# Side-chain edits at the interface of a minibinder with a DUF306 domain

The target is a DUF306 domain-containing protein from Rhodobacterales, possibly a single domain of it, and the starting design is a helical minibinder of 68 residues. All structures and binding outcomes described here are computed rather than measured.

Target sequence: MASTTAASFDGAWIVEKVQDVDLAQFEDLRFDFDGGTLYGSSPCRSFTTTFGPGMETIMFSPLQIGGGLCDEATMIAERDFLQQIGLVNRMELTGGGQLVMYNFDTPLLWAKRLEE

Starting design: MEEKRIEVIEYYIEDIIYYFEAYLEFRRKYREAKAKGRDSRLYKQHANVNFLNFKNEIYNLIEYLKRL

The two are predicted to dock like this:
Amino acid sequence: MASTTAASFDGAWIVEKVQDVDLAQFEDLRFDFDGGTLYGSSPCRSFTTTFGPGMETIMFSPLQIGGGLCDEATMIAERDFLQQIGLVNRMELTGGGQLVMYNFDTPLLWAKRLEE
Amino acid sequence: MEEKRIEVIEYYIEDIIYYFEAYLEFRRKYREAKAKGRDSRLYKQHANVNFLNFKNEIYNLIEYLKRL
Repeated sequence: MASTTAASFDGAWIVEKVQDVDLAQFEDLRFDFDGGTLYGSSPCRSFTTTFGPGMETIMFSPLQIGGGLCDEATMIAERDFLQQIGLVNRMELTGGGQLVMYNFDTPLLWAKRLEE
Repeated sequence: MEEKRIEVIEYYIEDIIYYFEAYLEFRRKYREAKAKGRDSRLYKQHANVNFLNFKNEIYNLIEYLKRL
């Protein structure tokens, strides 16, 4: 696939799995894509970033991270999650419509589209 | 648990330091690019985001410490 536009990812997604992060402490990790902007939320805090459309690789701008507090175990797991997001440089849609985020060839995150 | 409280505080301190250092680096790149007449807009944007994260992490840490 030579390129995928930012619009291909538009909409809401629920994160199913993150490499090396235990998601049991989270109810829902949600991504919302709107063009070249990604909005993420979790139990403690939120983040936003931008990325370039139509590239074979992407480069997220530094995440702008909001405030918020929860129990310590959740805050630690959320920080681990945010660190994985910081490593992402490629995203793909699978044939089944799953979103996968990568650092090069290493998959880091899997999400399914949230039906509207 | 005291171990997790210490871990949280350590993470805040690490992140505060990281964001400030990243702010300084992007500020340096911004000033260098601007002085050479090169496009500096993304460097300024990246510096601003890191400085905002630096401040917000300090405030979030203060709020966390008030709850202990």

Two binder helices meet the target. In the first, Lys4, Arg5, Glu7, Val8 and Tyr11 lie along the target helix bearing Glu72, Met75, Ile76 and Arg79, while Glu14 and Asp15 form salt bridges with that arginine. In the second, His46 and Val49 rest on target Pro62, Asn53 hydrogen-bonds to the backbone of target Leu63 and Ile65, Glu57 pairs with target Arg45, and Tyr64 and Arg67 cover target Leu69. Each mutant is made from the best design so far and compared with it.

1. K4L and E7K alter the first helix, where Lys4 touches target Glu72, Ala73 and Ile76, and Glu7 touches the same isoleucine. The pair leaves the design a stronger predicted binder, and both edits are carried forward. Leu4 rests on target Glu72 and Ile76, Lys7 stays on Ile76, and binder Tyr11 gains a hydrogen bond to target Asp80. Leucine may suit the nonpolar isoleucine, and lysine the acidic target, but their contributions cannot be separated.

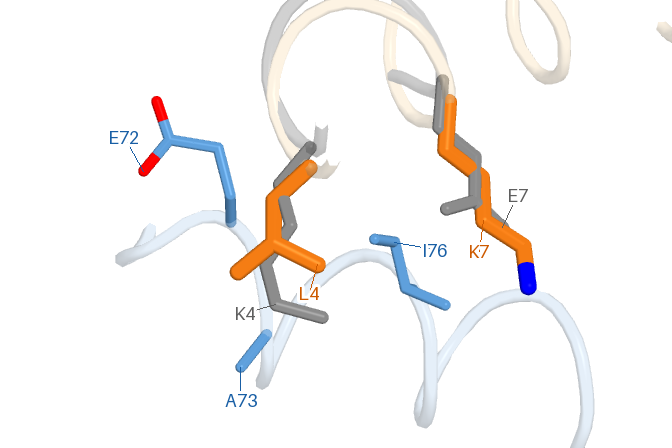
K4L and E7K beside target Glu72, Ala73 and Ile76, with old side chains gray, new ones orange and target residues blue. Each close-up shows one of several predicted models, with close polar atoms joined by dashes; some don't hold up in repeat predictions, and the text doesn't count them.

2. K7S, N60Y and Y64F span both helices. Lys7 lies on target Ile76, Asn60 grazes target Arg45 and the stretch from Gly66 to Leu69, and Tyr64 contacts target Leu69, Glu72 and Met75, hydrogen-bonding to the glutamate. Once these edits are made, the predicted interaction is severely undermined. No reliable pose emerges, so the cause is uncertain, although phenylalanine lacks the hydrogen-bonding hydroxyl and a tyrosine at position 60 could crowd the target loop.

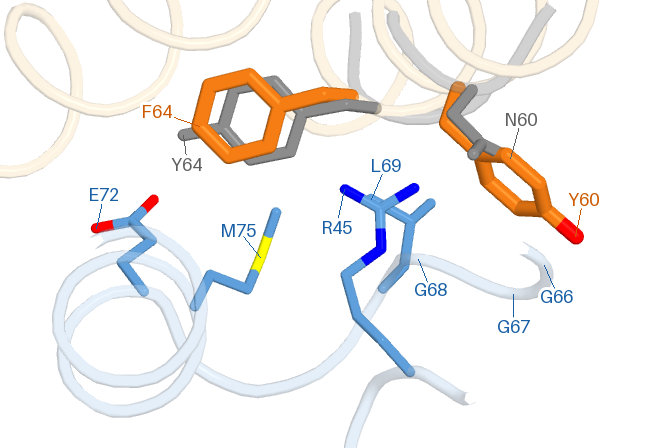
Y64F and N60Y with target Arg45, Gly66 to Leu69, Glu72 and Met75.

3. L4E and K7R replace two residues on target Ile76, of which Leu4 also meets target Glu72. With these edits, the binder is expected to grip the target far worse. It cannot be placed with confidence, but repulsion between the new Glu4 and target Glu72 is a plausible cause.

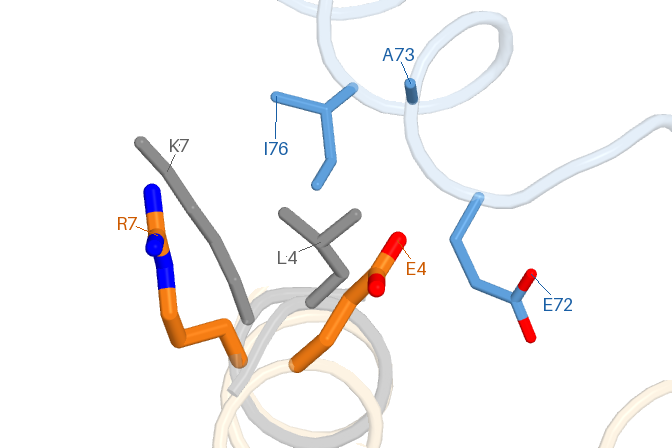
L4E and K7R, overlaid on the earlier pose, with target Glu72, Ala73 and Ile76.

4. L4M, Y11L and F51L come together. Leu4 touches target Glu72 and Ile76, Tyr11 lies on target Ile76 and Arg79 while bonding to Asp80, and Phe51 has no lasting contact. In silico, this mutant's affinity is on par with the best design so far, and the edits are not kept. Met4 meets target Glu72 and Ala73, Leu11 retains the tyrosine's packing partners, and binder Asp15 adds packing against target Arg79. The hydrogen bond from position 11 appears dispensable here.

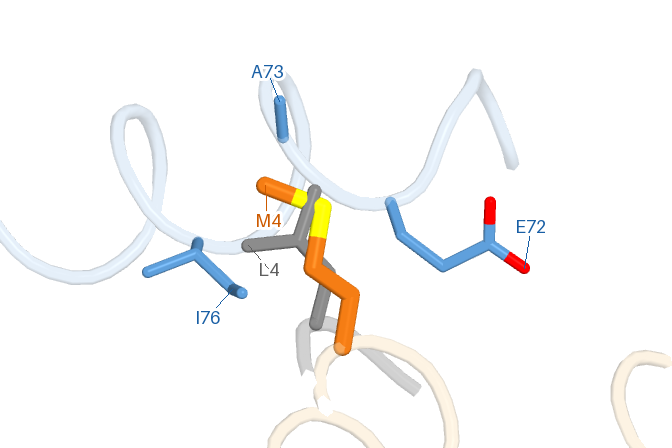
L4M with target Glu72, Ala73 and Ile76.

5. M1I changes a terminal residue with no steady contact, and D15L removes a salt bridge to target Arg79. If these edits were made, binding would probably be badly compromised. Leu15 only brushes target Arg45. Binder Tyr12 gains target Met75, but Tyr11 loses its bond to target Asp80 and Tyr64 leaves target Leu69. The leucine seems to give up a charge pair without supplying useful packing in return.

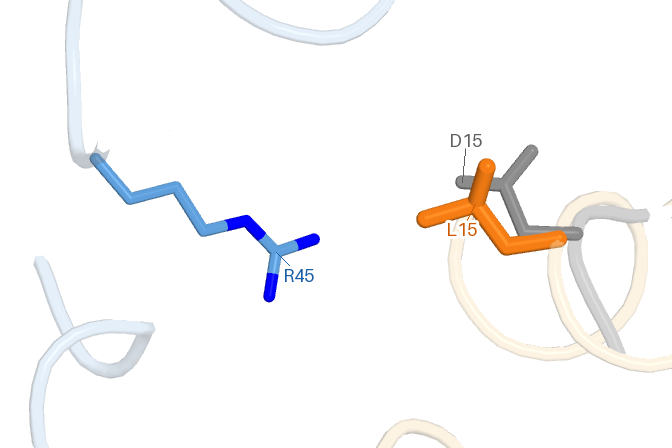
D15L near target Arg45, with the old binder overlaid on the new pose.

6. H46R and Y64R put arginines far apart on the second helix, where His46 touches target Ser61 and Pro62, and Tyr64 touches target Leu69, Glu72 and Met75. Against the target, this form is predicted to perform far worse than the best design so far. The binder adopts a different pose, with Arg46 on target Leu87 and Arg64 without a stable partner. Losing the ring that covers a largely nonpolar patch may be responsible, though neither edit is tested alone.

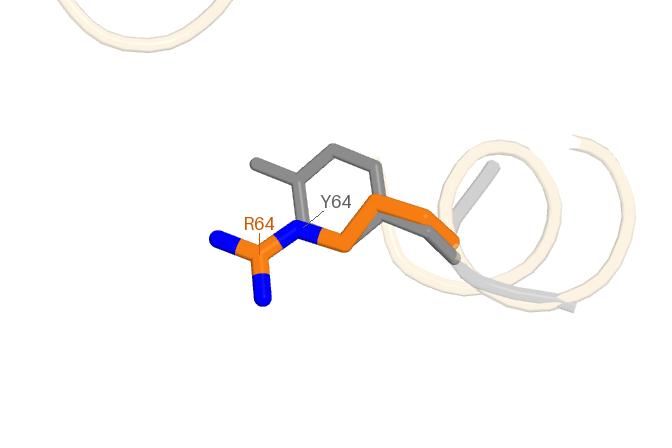
Y64R, with the old binder overlaid on the new pose and no target residue near enough to draw.

7. N56L replaces an asparagine that skims target Ile65, and Y64H shrinks the ring lying on target Leu69, Glu72 and Met75. The edits leave the design a weaker binder in the model. Leu56 packs against target Ile65 and Gly66, and binder Tyr12 and Phe26 gain contacts too. However, His64 keeps only target Glu72, without the hydrogen bond, and binder Arg67 loses target Leu69. The losses around that leucine apparently outweigh the gains.

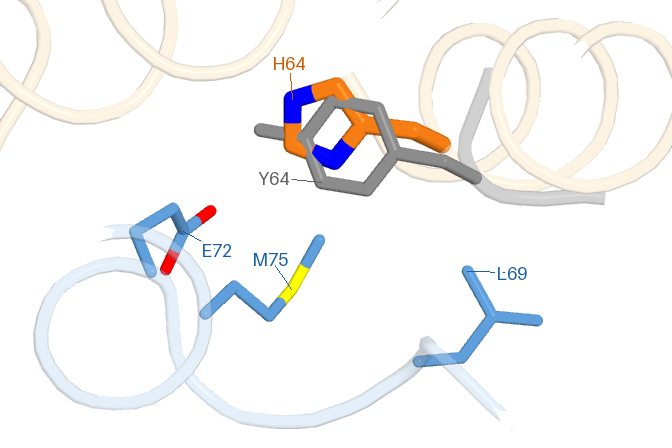
Y64H with target Leu69, Glu72 and Met75.

8. Y12F and D15M change a tyrosine lightly touching target Leu69 and Met75 and the aspartate paired with target Arg79. Once they are made, the computed interaction is undermined. Phe12 settles more closely on both nonpolar residues, while Met15 lies against the arginine. That flexible contact probably fails to repay the lost salt bridge.

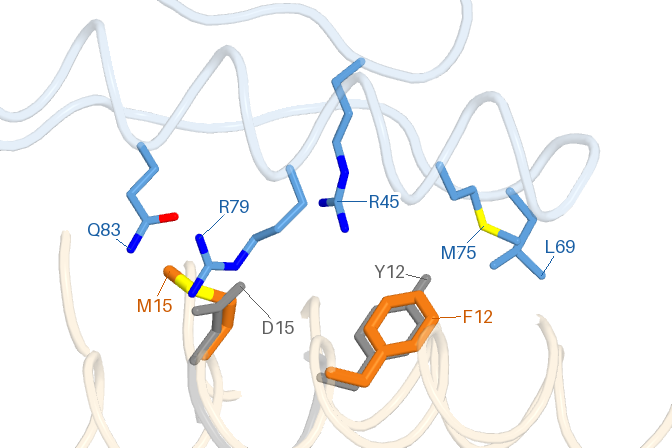
Y12F and D15M with target Arg45, Leu69, Met75, Arg79 and Gln83.

9. V8K replaces a valine nestled among target Glu72, Met75 and Ile76, and Q45S shortens a glutamine that scarcely reaches target Thr50. With both, the binder is predicted to grip the target far worse. No dependable pose is found. The likelier cause is the long, charged lysine in a space that seems to suit a compact nonpolar group.

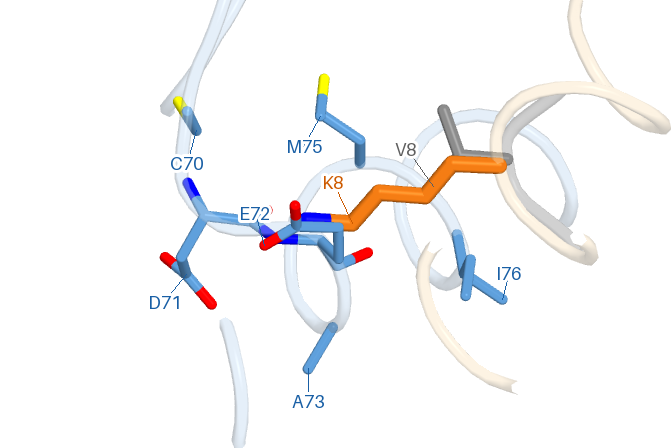
V8K, overlaid on the earlier pose, with target residues including Glu72, Met75 and Ile76.

10. M1R, Y19F and E63Q alter Met1, which has no steady partner, Tyr19, which grazes target Ile65, and Glu63, which grazes target Leu69. In silico, affinity is level with the best design so far, which is retained. The contacts are unchanged, suggesting that these peripheral side chains contribute little.

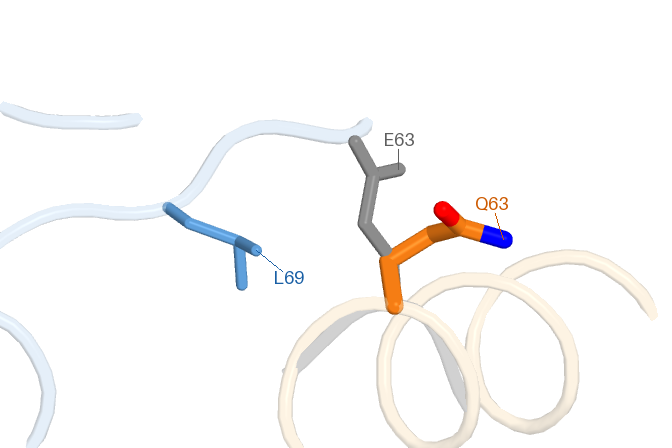
E63Q beside target Leu69.

11. M1L at the free terminus accompanies D15M, which again removes the salt bridge to target Arg79. Were these edits made, binding would probably be heavily compromised. Leu1 just reaches target Glu72, and Met15 again lies on the arginine. The drop exceeds that of mutant 8, so Y12F may have cushioned the loss there, although a cost from M1L cannot be excluded.

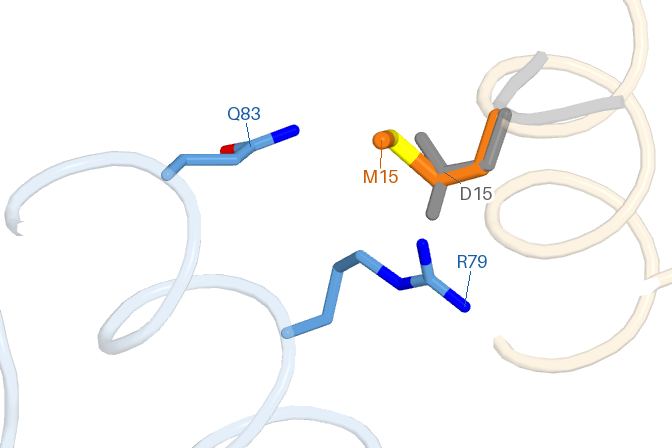
D15M with target Arg79 and Gln83.

12. Y11F removes the hydroxyl bonded to target Asp80, and E14F removes another salt bridge to target Arg79. This form is computed to perform on a par with the best design so far and is not adopted. Phe11 stays on target Ile76 and Arg79, Phe14 hardly meets the arginine, and binder Asn56 gains a hydrogen bond to the backbone of target Gly66. Neither lost polar contact seems essential, though the new bond may compensate.

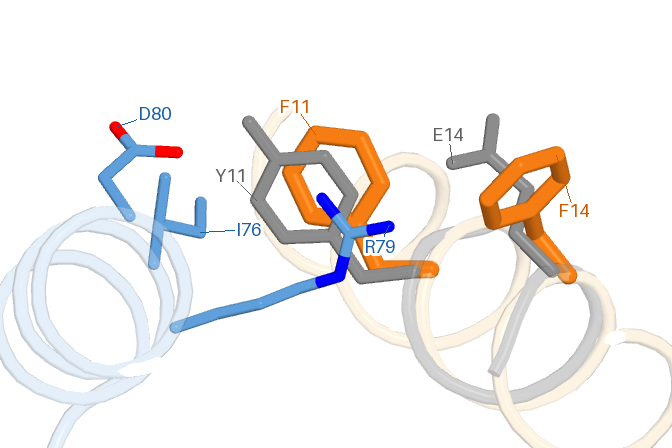
Y11F and E14F with target Ile76, Arg79 and Asp80.

13. H46Y enlarges the ring on target Ser61 and Pro62, and E57D shortens the acid paired with target Arg45. The edits leave the design a stronger predicted binder, and both are kept. Tyr46 and Asp57 retain those partners. Elsewhere, binder Tyr12 now packs against target Leu69, Phe26 meets target Pro62, and Asn60 bonds to the backbone of target Gly67. The broader ring, the shorter acid or both may seat the binder more snugly.

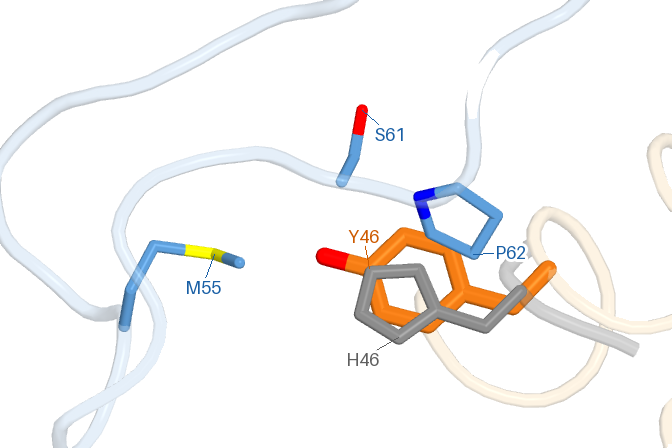
H46Y with target Met55, Ser61 and Pro62.

14. Y12F, D15F and F26Y all fall in the first helix, where Tyr12 touches target Leu69, Asp15 pairs with target Arg79, and Phe26 touches target Pro62. Once they are made, the modelled interaction is strengthened, and all three are carried forward. Phe12 lies on target Met75 and Arg79, Phe15 spans target Arg79, Leu82 and Gln83, and Tyr26 only skims the proline. Binder Tyr11 gains packing and a hydrogen bond with target Gln83. Target Arg79 loses binder Glu14 but pairs with binder Asp57. Unlike leucine or methionine, a ring at position 15 may bury enough surface to repay the lost bridge, perhaps helped by Asp57 taking over the charge pairing. No mutant isolates this effect.

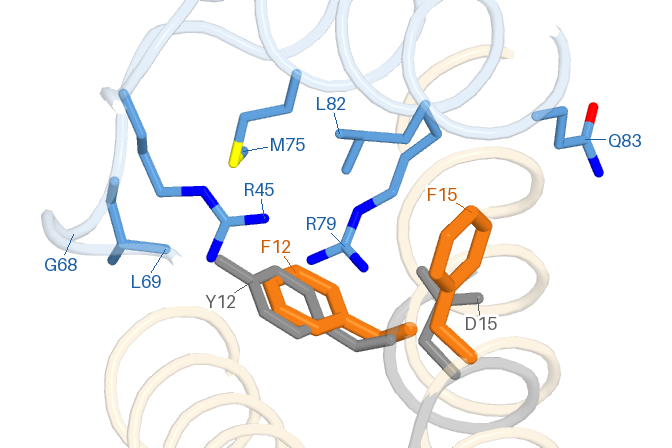
Y12F and D15F with target residues including Leu69, Met75, Arg79, Leu82 and Gln83.

15. V8P replaces the valine on target Glu72, Met75 and Ile76, and D57A removes the acid bridging target Arg45 and Arg79. With these edits, the binder is expected to grip the target far worse. There is no trustworthy pose to inspect, and either edit could suffice: proline tends to disrupt a helix, and alanine cannot pair with the arginines.

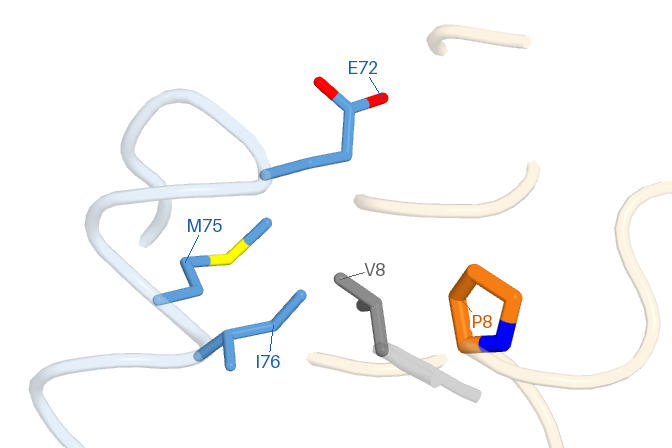
V8P, overlaid on the earlier pose, with target Glu72, Met75 and Ile76.

16. L4F, E14K and V49M change Leu4, on target Glu72 and Ile76, Glu14, now grazing target Gln83, and Val49, on target Pro62 and Gln64. In silico, affinity declines steeply relative to the best design so far. The pose shifts, and although Lys14 hydrogen-bonds to target Gln83, Phe4 keeps only the isoleucine and Met49 only target Gln64. The two bulkier side chains may push the helices out of register.

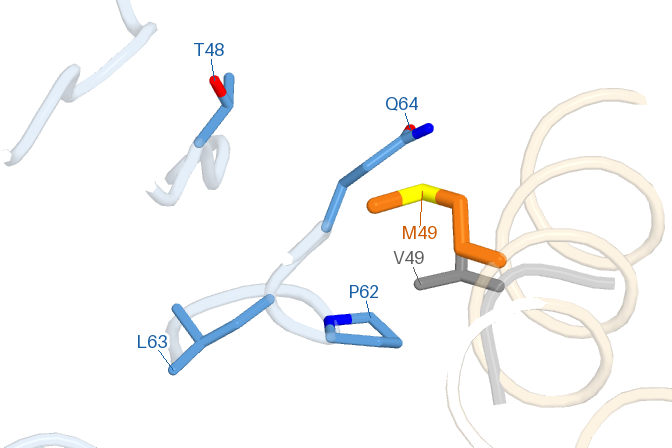
V49M with target Thr48, Pro62, Leu63 and Gln64.

17. Y46D and N60D introduce acids where Tyr46 touches target Ser61 and Pro62, and Asn60 touches target Gly68 and Leu69. This form is predicted to perform on a par with the best design so far, which stands. Asp46 keeps only the proline, while Asp60 keeps both partners and bonds to the glycine's backbone. Binder Phe12 and Tyr26 gain packing on target Leu69 and Pro62, respectively, so gains and losses may cancel.

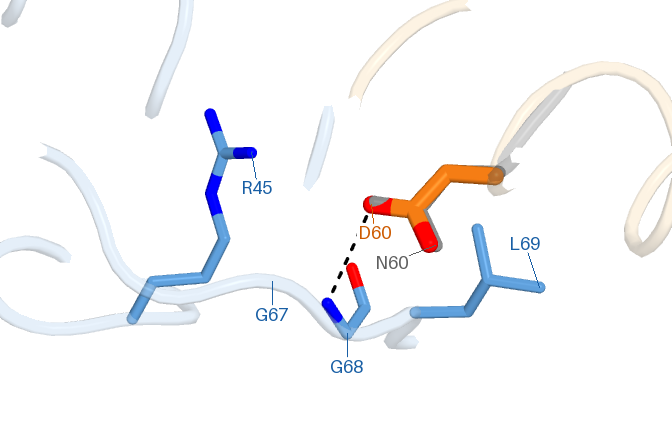
N60D with target Arg45, Gly67, Gly68 and Leu69.

The best design overall is mutant 14, which carries K4L, E7K, Y12F, D15F, F26Y, H46Y and E57D and is predicted to bind far better than the starting design.

Final sequence: MEELRIKVIEYFIEFIIYYFEAYLEYRRKYREAKAKGRDSRLYKQYANVNFLNFKNDIYNLIEYLKRL

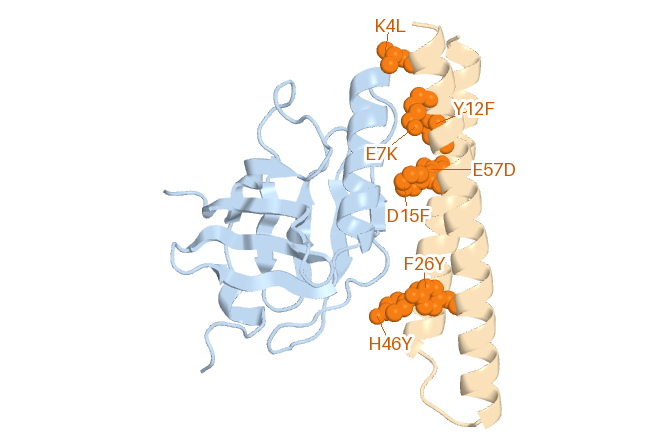
The final complex, with the target pale blue, the binder pale orange and side chains that differ from the start as orange spheres.

The final interface is modelled with confidence, though edits always come in groups and advice on single positions is therefore inferred. Along the target helix from Glu72 to Gln83, the predictions favor a largely nonpolar binder face: leucine at position 4 with lysine beside it at 7, compact valine at 8, a ring or leucine at 11, and phenylalanines at 12 and 15. On the second helix, they favor valine at 49 against target Pro62, aspartate at 57 between target Arg45 and Arg79, and tyrosine at 64 over target Leu69, Glu72 and Met75. Binder Asn53 keeps a hydrogen bond to the target backbone but is never varied, and position 46 accommodates tyrosine or, alongside N60D, aspartate.

The predictions disfavor designs that put an acid or a bulky ring at binder position 4, lysine or proline at 8, or methionine at 49, as well as those that remove the acid at 57 or replace Tyr64. Giving up the salt bridge at position 15 is favored only in the design where broad aromatic packing replaces it and another acid pairs with target Arg79.